Mapping a Nanobody's Grip on YgiN, Mutant by Mutant

The surface covered here is a mixed one. A helix offers small nonpolar side chains beside a tryptophan and an aspartate, two strands add a few nonpolar and polar residues, and a loop closes the edge with a glutamate and a proline. It belongs to the quinol monooxygenase YgiN from Paracidovorax valerianellae, and the binder is a nanobody, a single antibody domain that reaches its target through three variable loops, the CDRs. All structures and outcomes below are computed by a model, not measured, so whether any of these designs really binds is unknown.

Target sequence: MPLPMTMTAAHVLISFTARPEAATTFQALMAQVRHDLPAVPGCRSVRVFTQHDDPCKVTLLETWASVAAHQAHIAQVVSSGAWDALAAHLSEAPESRYLNEMAD
Starting nanobody sequence: QVQLVESGGGLVQTGGSLRLSCAASGRTSDISAIGWFRQAPGKEREFVSSIYWSSGTAFYANSVKGRFTISRDNAKNTVYLQMNSLKAEDTAVYYCAAVPPHYTTINRESGYDYWGQGTQVTVSS

Residues are numbered sequentially along each chain, not by an antibody scheme. On the target, the helix supplies Ile74, Val78, Trp83, Asp84, Ala87 and Ala88, the strands Ile14, Phe16, Glu95 and Ser96, and the loop Leu90 to Pro94. In the starting nanobody, CDR2 lies over the helix and loop, while CDR3 reaches toward the strands. This nanobody is the first reference; a mutant replaces it only by ranking higher.

What happens when a rigid CDR3 residue becomes a larger, flexible one, p.Pro100Leu?
Result: the mutant is a poorer predicted binder, and the reference stays. Pro100 makes no steady contact with the target, and the model finds no trustworthy placement for the mutant. The contacts therefore don't explain the drop.

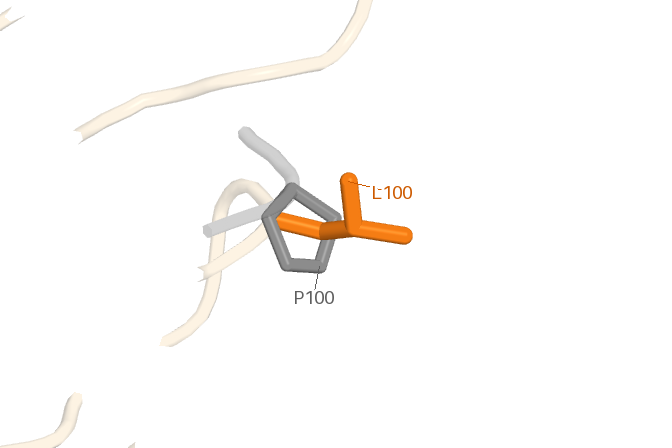
Close-up of p.Pro100Leu, old side chain gray and new one orange, with no target residue (blue) close enough to be drawn. In every panel, a dashed line is a polar contact in that particular model; some don't hold up in repeat predictions, and the text doesn't count them.

Would a long, nonpolar side chain suit CDR2 position 57, as in p.Thr57Met?
Result: it ranks lower than the reference, which is kept. Thr57 only grazes the target's Ala87 and Ala88. Methionine is nonpolar like those alanines, but it is also much bulkier than threonine, which may be the difficulty; the mutant's pose is too uncertain to tell.

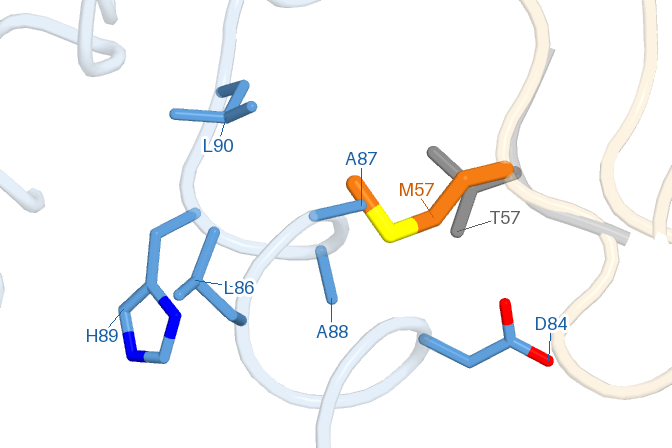
Close-up of p.Thr57Met, laid onto the earlier design's pose, with target residues Asp84, Ala87, Ala88 and Leu90 among those drawn.

Can both loops change together, with p.Tyr52Asn and p.Phe59His in CDR2 and p.His102Tyr and p.Thr105Trp in CDR3?
Result: the modelled interaction gets weaker, so the reference holds. Tyr52 had hydrogen-bonded to and packed against the target's Trp83, and Phe59 had covered Leu90 to Ala93. His102 had rested on Gln71, and Thr105 had hydrogen-bonded to Ser96. No reliable pose replaces these contacts. Giving up two CDR2 aromatics for more polar side chains probably costs nonpolar contact, but the four substitutions can't be separated.

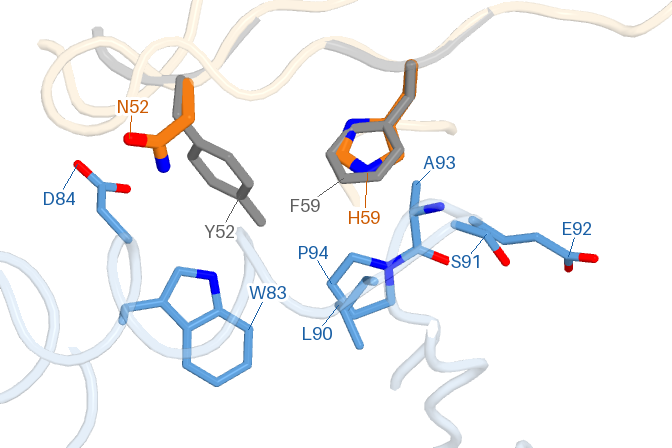
Close-up of p.Tyr52Asn and p.Phe59His, laid onto the earlier design's pose, with target residues Trp83, Asp84 and Leu90 to Pro94.

How does the interface take two new positive charges in CDR3, p.Pro101Lys and p.Thr104Arg, alongside p.Tyr103Met and CDR2's p.Thr57Val?
Result: the mutant is inferior by the score, and the reference is unchanged. Pro101 and Tyr103 had made only light contact around the target's Ile74, while Thr104 had packed against Trp83. The new arrangement is unresolved. Charged side chains probably fit poorly beside such nonpolar neighbors, though the set doesn't show which substitution matters.

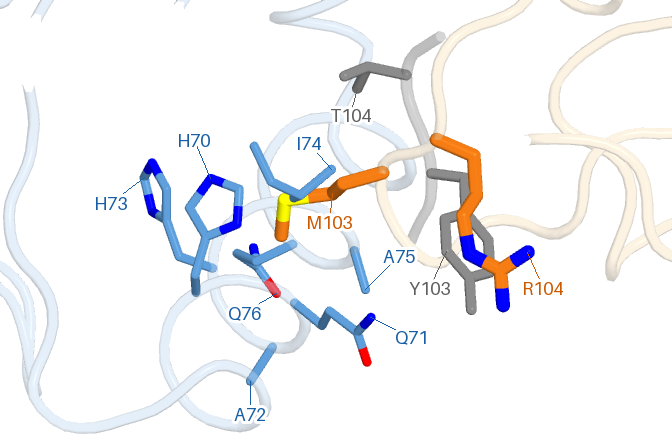
Close-up of p.Tyr103Met and p.Thr104Arg, laid onto the earlier design's pose, with target residues including Gln71, Ile74 and Ala75.

What if CDR3 gains a negative charge and an aromatic ring together, through p.His102Glu and p.Thr104Tyr?
Result: this pair is predicted to bind worse than the reference, which carries on. His102 had packed on the target's Gln71 and Thr104 on Trp83. With no dependable pose for the double mutant, the contacts leave the result unexplained, and neither substitution can be blamed alone.

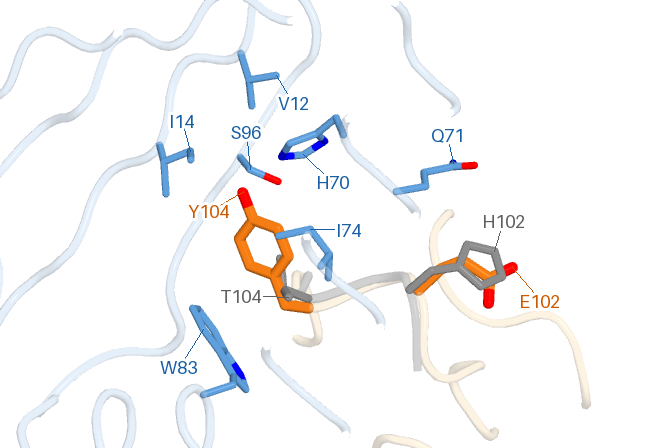
Close-up of p.His102Glu and p.Thr104Tyr, with target residues including Ile14, Gln71, Ile74, Trp83 and Ser96.

Does a ring without a hydroxyl group do well at the same CDR3 position, p.Thr104Phe?
Result: no gain here either; it ranks lower and the reference remains. Thr104's packing against the target's Trp83 is not replaced by anything the model places with confidence. Phenylalanine can't hydrogen-bond through its side chain, which may count against it near polar Ser96, but this is only a possibility.

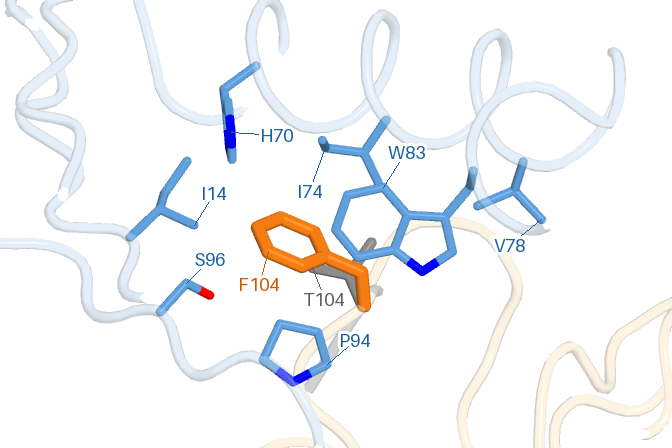
Close-up of p.Thr104Phe, with target residues including Ile14, Ile74, Trp83, Pro94 and Ser96.

What does a broader set do, joining CDR2's p.Thr57Ile to p.Pro100Leu, p.Thr104Tyr and p.Thr105Asn in CDR3?
Result: the mutant is a better predicted binder and becomes the reference. Ile57 now packs on the target's Ala87 and Ala88. Tyr104 spreads over Ile14, Phe16, Ile74, Pro94 and Ser96, where Thr104 had touched only Trp83. Asn105 pairs backbone to backbone with Pro94, and its side chain hydrogen-bonds to the backbone of Ser96. Leu100 still makes no steady contact. The hydrogen bonds from Tyr52 to Trp83 and from Asn107 to Glu95 are lost. The larger nonpolar contact probably helps, but the credit belongs to the set.

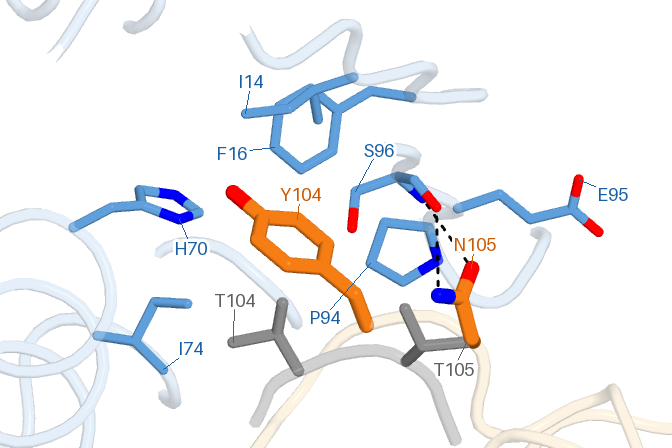
Close-up of p.Thr104Tyr and p.Thr105Asn, with target residues Ile14, Phe16, Ile74, Pro94, Glu95 and Ser96 among those drawn.

Starting from that reference, what does p.His102Glu do in CDR3 by itself?
Result: it is a much better predicted binder and is carried forward. His102 had only brushed the target's Ile74, and Glu102 makes no steady contact at all, so the gain isn't explained at this position. Elsewhere, Tyr52 regains its hydrogen bond to Trp83, Ile57 also packs on Asp84, and Phe59 reaches Pro94, while Ser54 loses its hydrogen bond to Asp84. Those shifts accompany the gain without proving its cause.

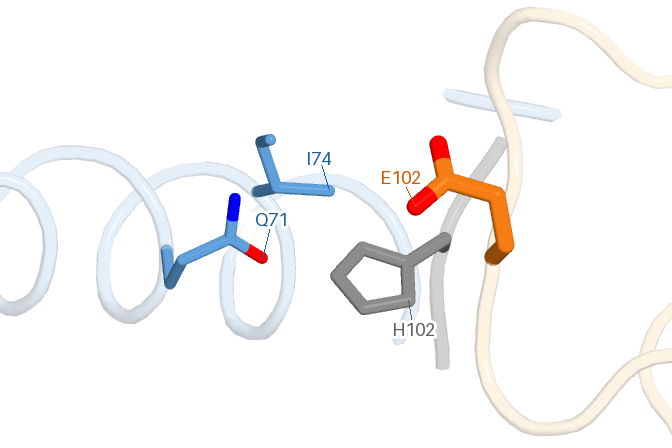
Close-up of p.His102Glu, with target residues Gln71 and Ile74.

Can the reference tolerate a trimmed CDR2 side chain and a stiffer CDR3, p.Ile57Val with p.Tyr103Pro?
Result: the modelled interaction gets weaker, and the reference stays put. Val57 keeps Ala87 but loses Asp84 and Ala88 on the target. Pro103 still packs on Val78 and Trp83 and adds Ile74, so lost contact at 103 is not the answer. The shorter side chain at 57 may contribute, as may the loss of Asn107's hydrogen bond to Glu95.

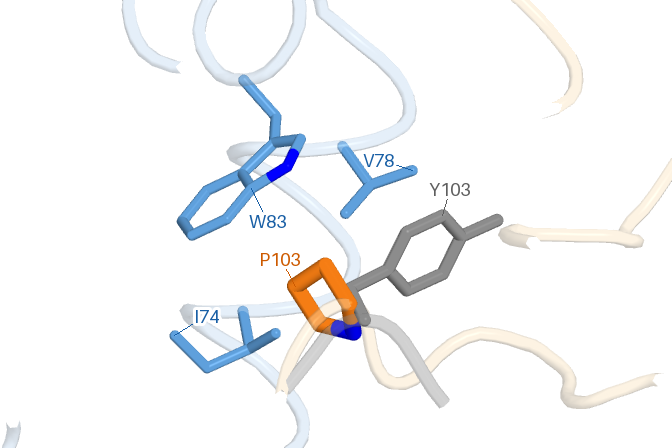
Close-up of p.Tyr103Pro, with target residues Ile74, Val78 and Trp83.

What if CDR3 gives up a positive charge, p.Arg108Gln, while p.Pro101Tyr brings in an aromatic?
Result: the pair ranks higher and becomes the new reference. This is instructive, because Arg108 had formed a salt bridge with the target's Glu95, and Gln108 merely grazes that residue. Tyr101, like Pro101, has no steady contact. In the starting design, Arg108 also lay near the target's like-charged Arg97, so removing the charge may relieve some repulsion. The two substitutions remain unseparated.

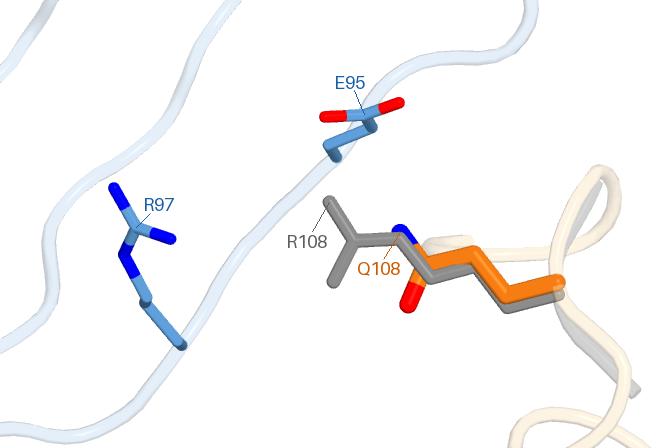
Close-up of p.Arg108Gln, with target residues Glu95 and Arg97.

Are both tyrosines replaceable, with p.Tyr52Ile in CDR2 and p.Tyr104Arg in CDR3?
Result: the mutant is a far poorer predicted binder, and the reference is retained. Tyr52 had hydrogen-bonded to and packed on the target's Trp83. Tyr104 had covered a broad patch from Ile14 and Phe16 to Ile74, Trp83 and the Pro94 to Ser96 stretch. No firm pose survives. A charged arginine is probably a poor stand-in for an aromatic ring on this largely nonpolar patch.

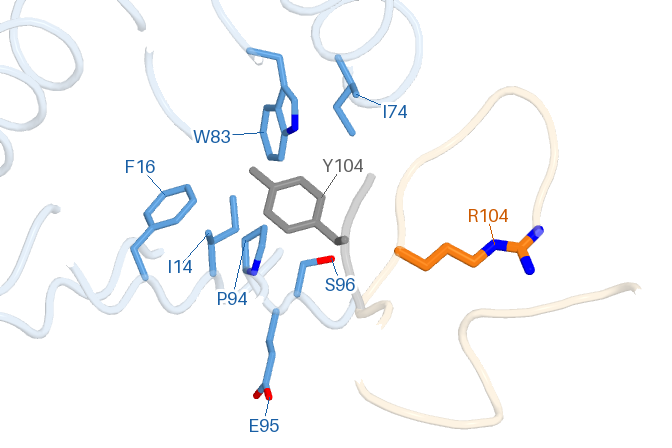
Close-up of p.Tyr104Arg, laid onto the earlier design's pose, with target residues Ile14, Phe16, Ile74, Trp83, Pro94, Glu95 and Ser96.

Would gentler replacements serve, p.Tyr52Phe, which removes only a hydroxyl group, and p.Tyr104Gln, which is uncharged?
Result: by the score this mutant is greatly inferior, so the reference stands. Phe52 can't make the side-chain hydrogen bond that a tyrosine can, and Gln104 has no ring to cover the target's nonpolar patch. Either loss could matter, and the model offers no clear pose to decide between them.

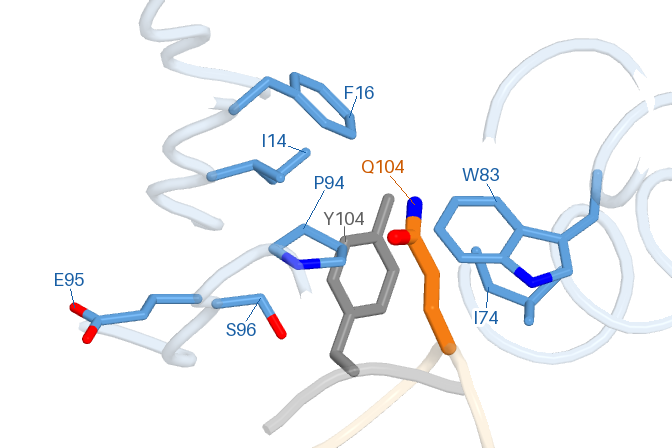
Close-up of p.Tyr104Gln, with target residues Ile14, Phe16, Ile74, Trp83, Pro94, Glu95 and Ser96.

How far can the interface be remodelled, with p.Phe59Leu in CDR2 and p.Tyr103Met, p.Tyr104Asn and p.Gln108Glu in CDR3?
Result: binding is predicted to be much worse, and the reference is kept. The nanobody settles in a different pose. Leu59 moves from the target's 90 to 94 loop to Ile74 and Ala75, Met103 loses steady contact, and Asn104 hydrogen-bonds to Ser96. Glu108 hydrogen-bonds to and packs on Trp83. New polar contacts apparently don't make up for the lost aromatic ones, though the changed pose prevents a position-by-position reading.

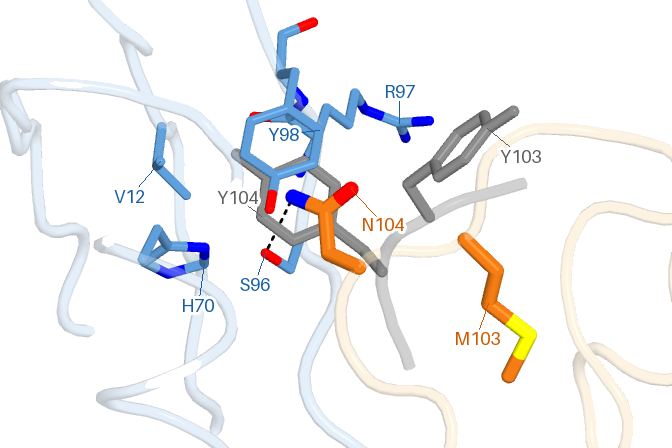
Close-up of p.Tyr103Met and p.Tyr104Asn, with the old binder laid onto the new pose and target residues including Ser96, Arg97 and Tyr98.

Can branched side chains stand in for CDR3's tyrosines, in p.Tyr103Ile and p.Tyr104Ile with p.Asn105Thr and p.Gln108Arg?
Result: this mutant ranks far lower, leaving the reference in place. Tyr103 had packed on the target's Val78 and Trp83, and Asn105 had linked to Pro94 and Ser96. The model can't place the replacements reliably. Isoleucine is nonpolar but lacks an aromatic ring, which may be part of the loss; Thr105 and Arg108 could also contribute.

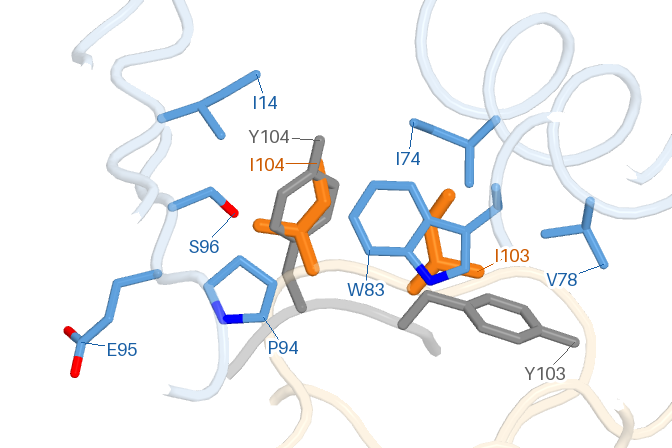
Close-up of p.Tyr103Ile and p.Tyr104Ile, with target residues including Ile14, Ile74, Val78, Trp83 and Ser96.

Does leucine fare differently at 104, when p.Tyr104Leu comes with p.Tyr103Met and CDR2's p.Tyr52Lys and p.Ile57Val?
Result: the modelled interaction gets much weaker, and the reference is unchanged. Three tyrosines disappear at once, two of which had packed on the target's Trp83 along with Tyr103's neighbor Val78. With no settled pose, the likeliest general reason is the loss of aromatic surface, shared among several positions.

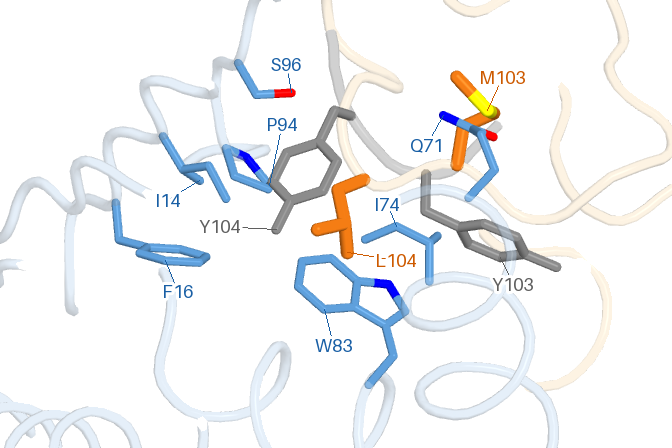
Close-up of p.Tyr103Met and p.Tyr104Leu, with target residues including Ile14, Phe16, Ile74, Trp83 and Ser96.

Could a larger ring next door compensate for a missing one, as in p.Tyr103Trp with p.Tyr104Gln?
Result: the mutant is a far worse predicted binder, so the reference remains. Trp103 keeps the packing on the target's Val78 and Trp83. Gln104 gains a hydrogen bond to Ser96 but no longer packs on Ile14, Phe16, Ile74 or Glu95. That lost coverage is a plausible reason, alongside the loss of Asn107's hydrogen bond to Glu95.

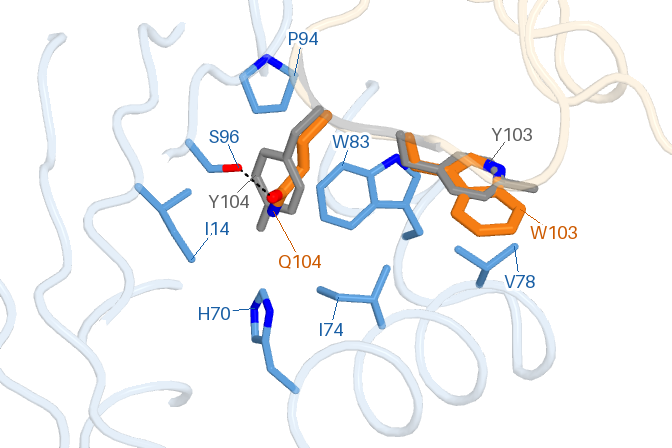
Close-up of p.Tyr103Trp and p.Tyr104Gln, with target residues including Ile14, Ile74, Val78, Trp83 and Ser96.

Is there room for an aromatic at the next CDR3 position, p.Asn105Tyr alone?
Result: it is predicted to bind much worse, and the reference is not replaced. Tyr105 still hydrogen-bonds to the backbone of the target's Ser96 and packs on that residue, but the backbone pairing with Pro94 is gone, and Tyr104 lets go of Phe16. Tyrosine's greater bulk probably disturbs this tight spot.

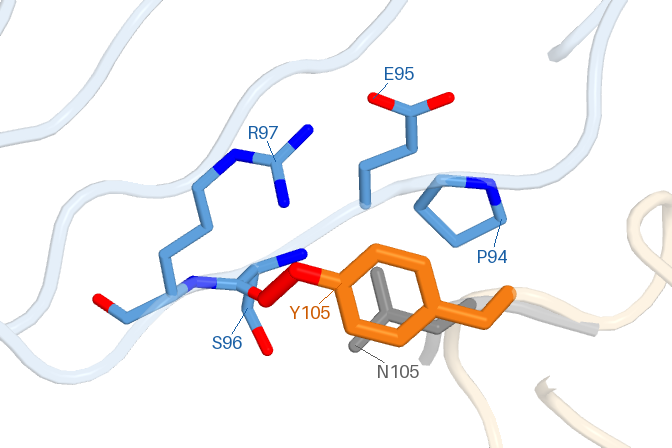
Close-up of p.Asn105Tyr, with target residues Pro94, Glu95, Ser96 and Arg97.

The overall best is therefore the mutant that introduced p.Pro101Tyr and p.Arg108Gln. It also carries p.Thr57Ile, p.Pro100Leu, p.His102Glu, p.Thr104Tyr and p.Thr105Asn, and is a much better predicted binder than the starting nanobody.

Final nanobody sequence: QVQLVESGGGLVQTGGSLRLSCAASGRTSDISAIGWFRQAPGKEREFVSSIYWSSGIAFYANSVKGRFTISRDNAKNTVYLQMNSLKAEDTAVYYCAAVLYEYYNINQESGYDYWGQGTQVTVSS

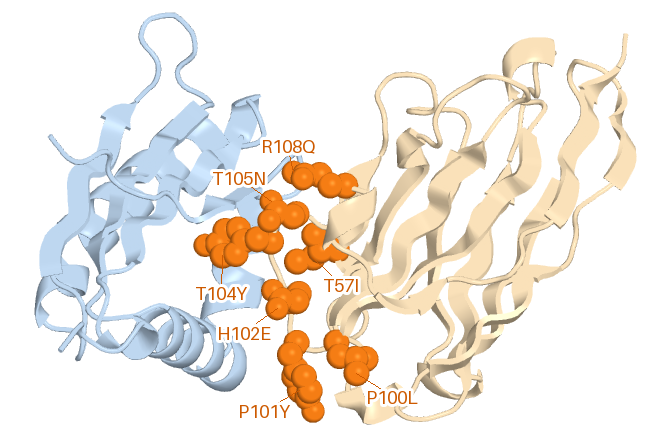
The whole final complex, target pale blue and binder pale orange, with the side chains that differ from the start as orange spheres.

What does this target want from a binder? The predictions favor an aromatic center in CDR3. Tyr104 covers the nonpolar patch around Ile14, Phe16, Ile74 and Trp83, and sets replacing it with Arg, Gln, Asn, Ile or Leu all rank far lower, though always with other substitutions. Context matters: on the starting design, Phe104 alone and Tyr104 with Glu102 both lost ground. Next to it, a small polar Asn105 is favored for its links to Pro94 and Ser96, and Tyr105 alone is strongly disfavored.

In CDR2, the predictions favor Tyr52 against Trp83, a medium nonpolar Ile57 against the alanines, and Phe59 over the 90 to 94 loop. Tyr103 suits Val78 and Trp83. The evidence here comes mostly from combined substitutions, so it is suggestive rather than firm.

Glu102 is favored once the rest of CDR3 is in place, for reasons the contacts don't show. At 108, uncharged Gln is favored over Arg, with the caveat that Tyr101 arrived with it. The things to avoid are charged side chains on the nonpolar patch, bulk at 105, and the assumption that a substitution that fails in one background must fail in another.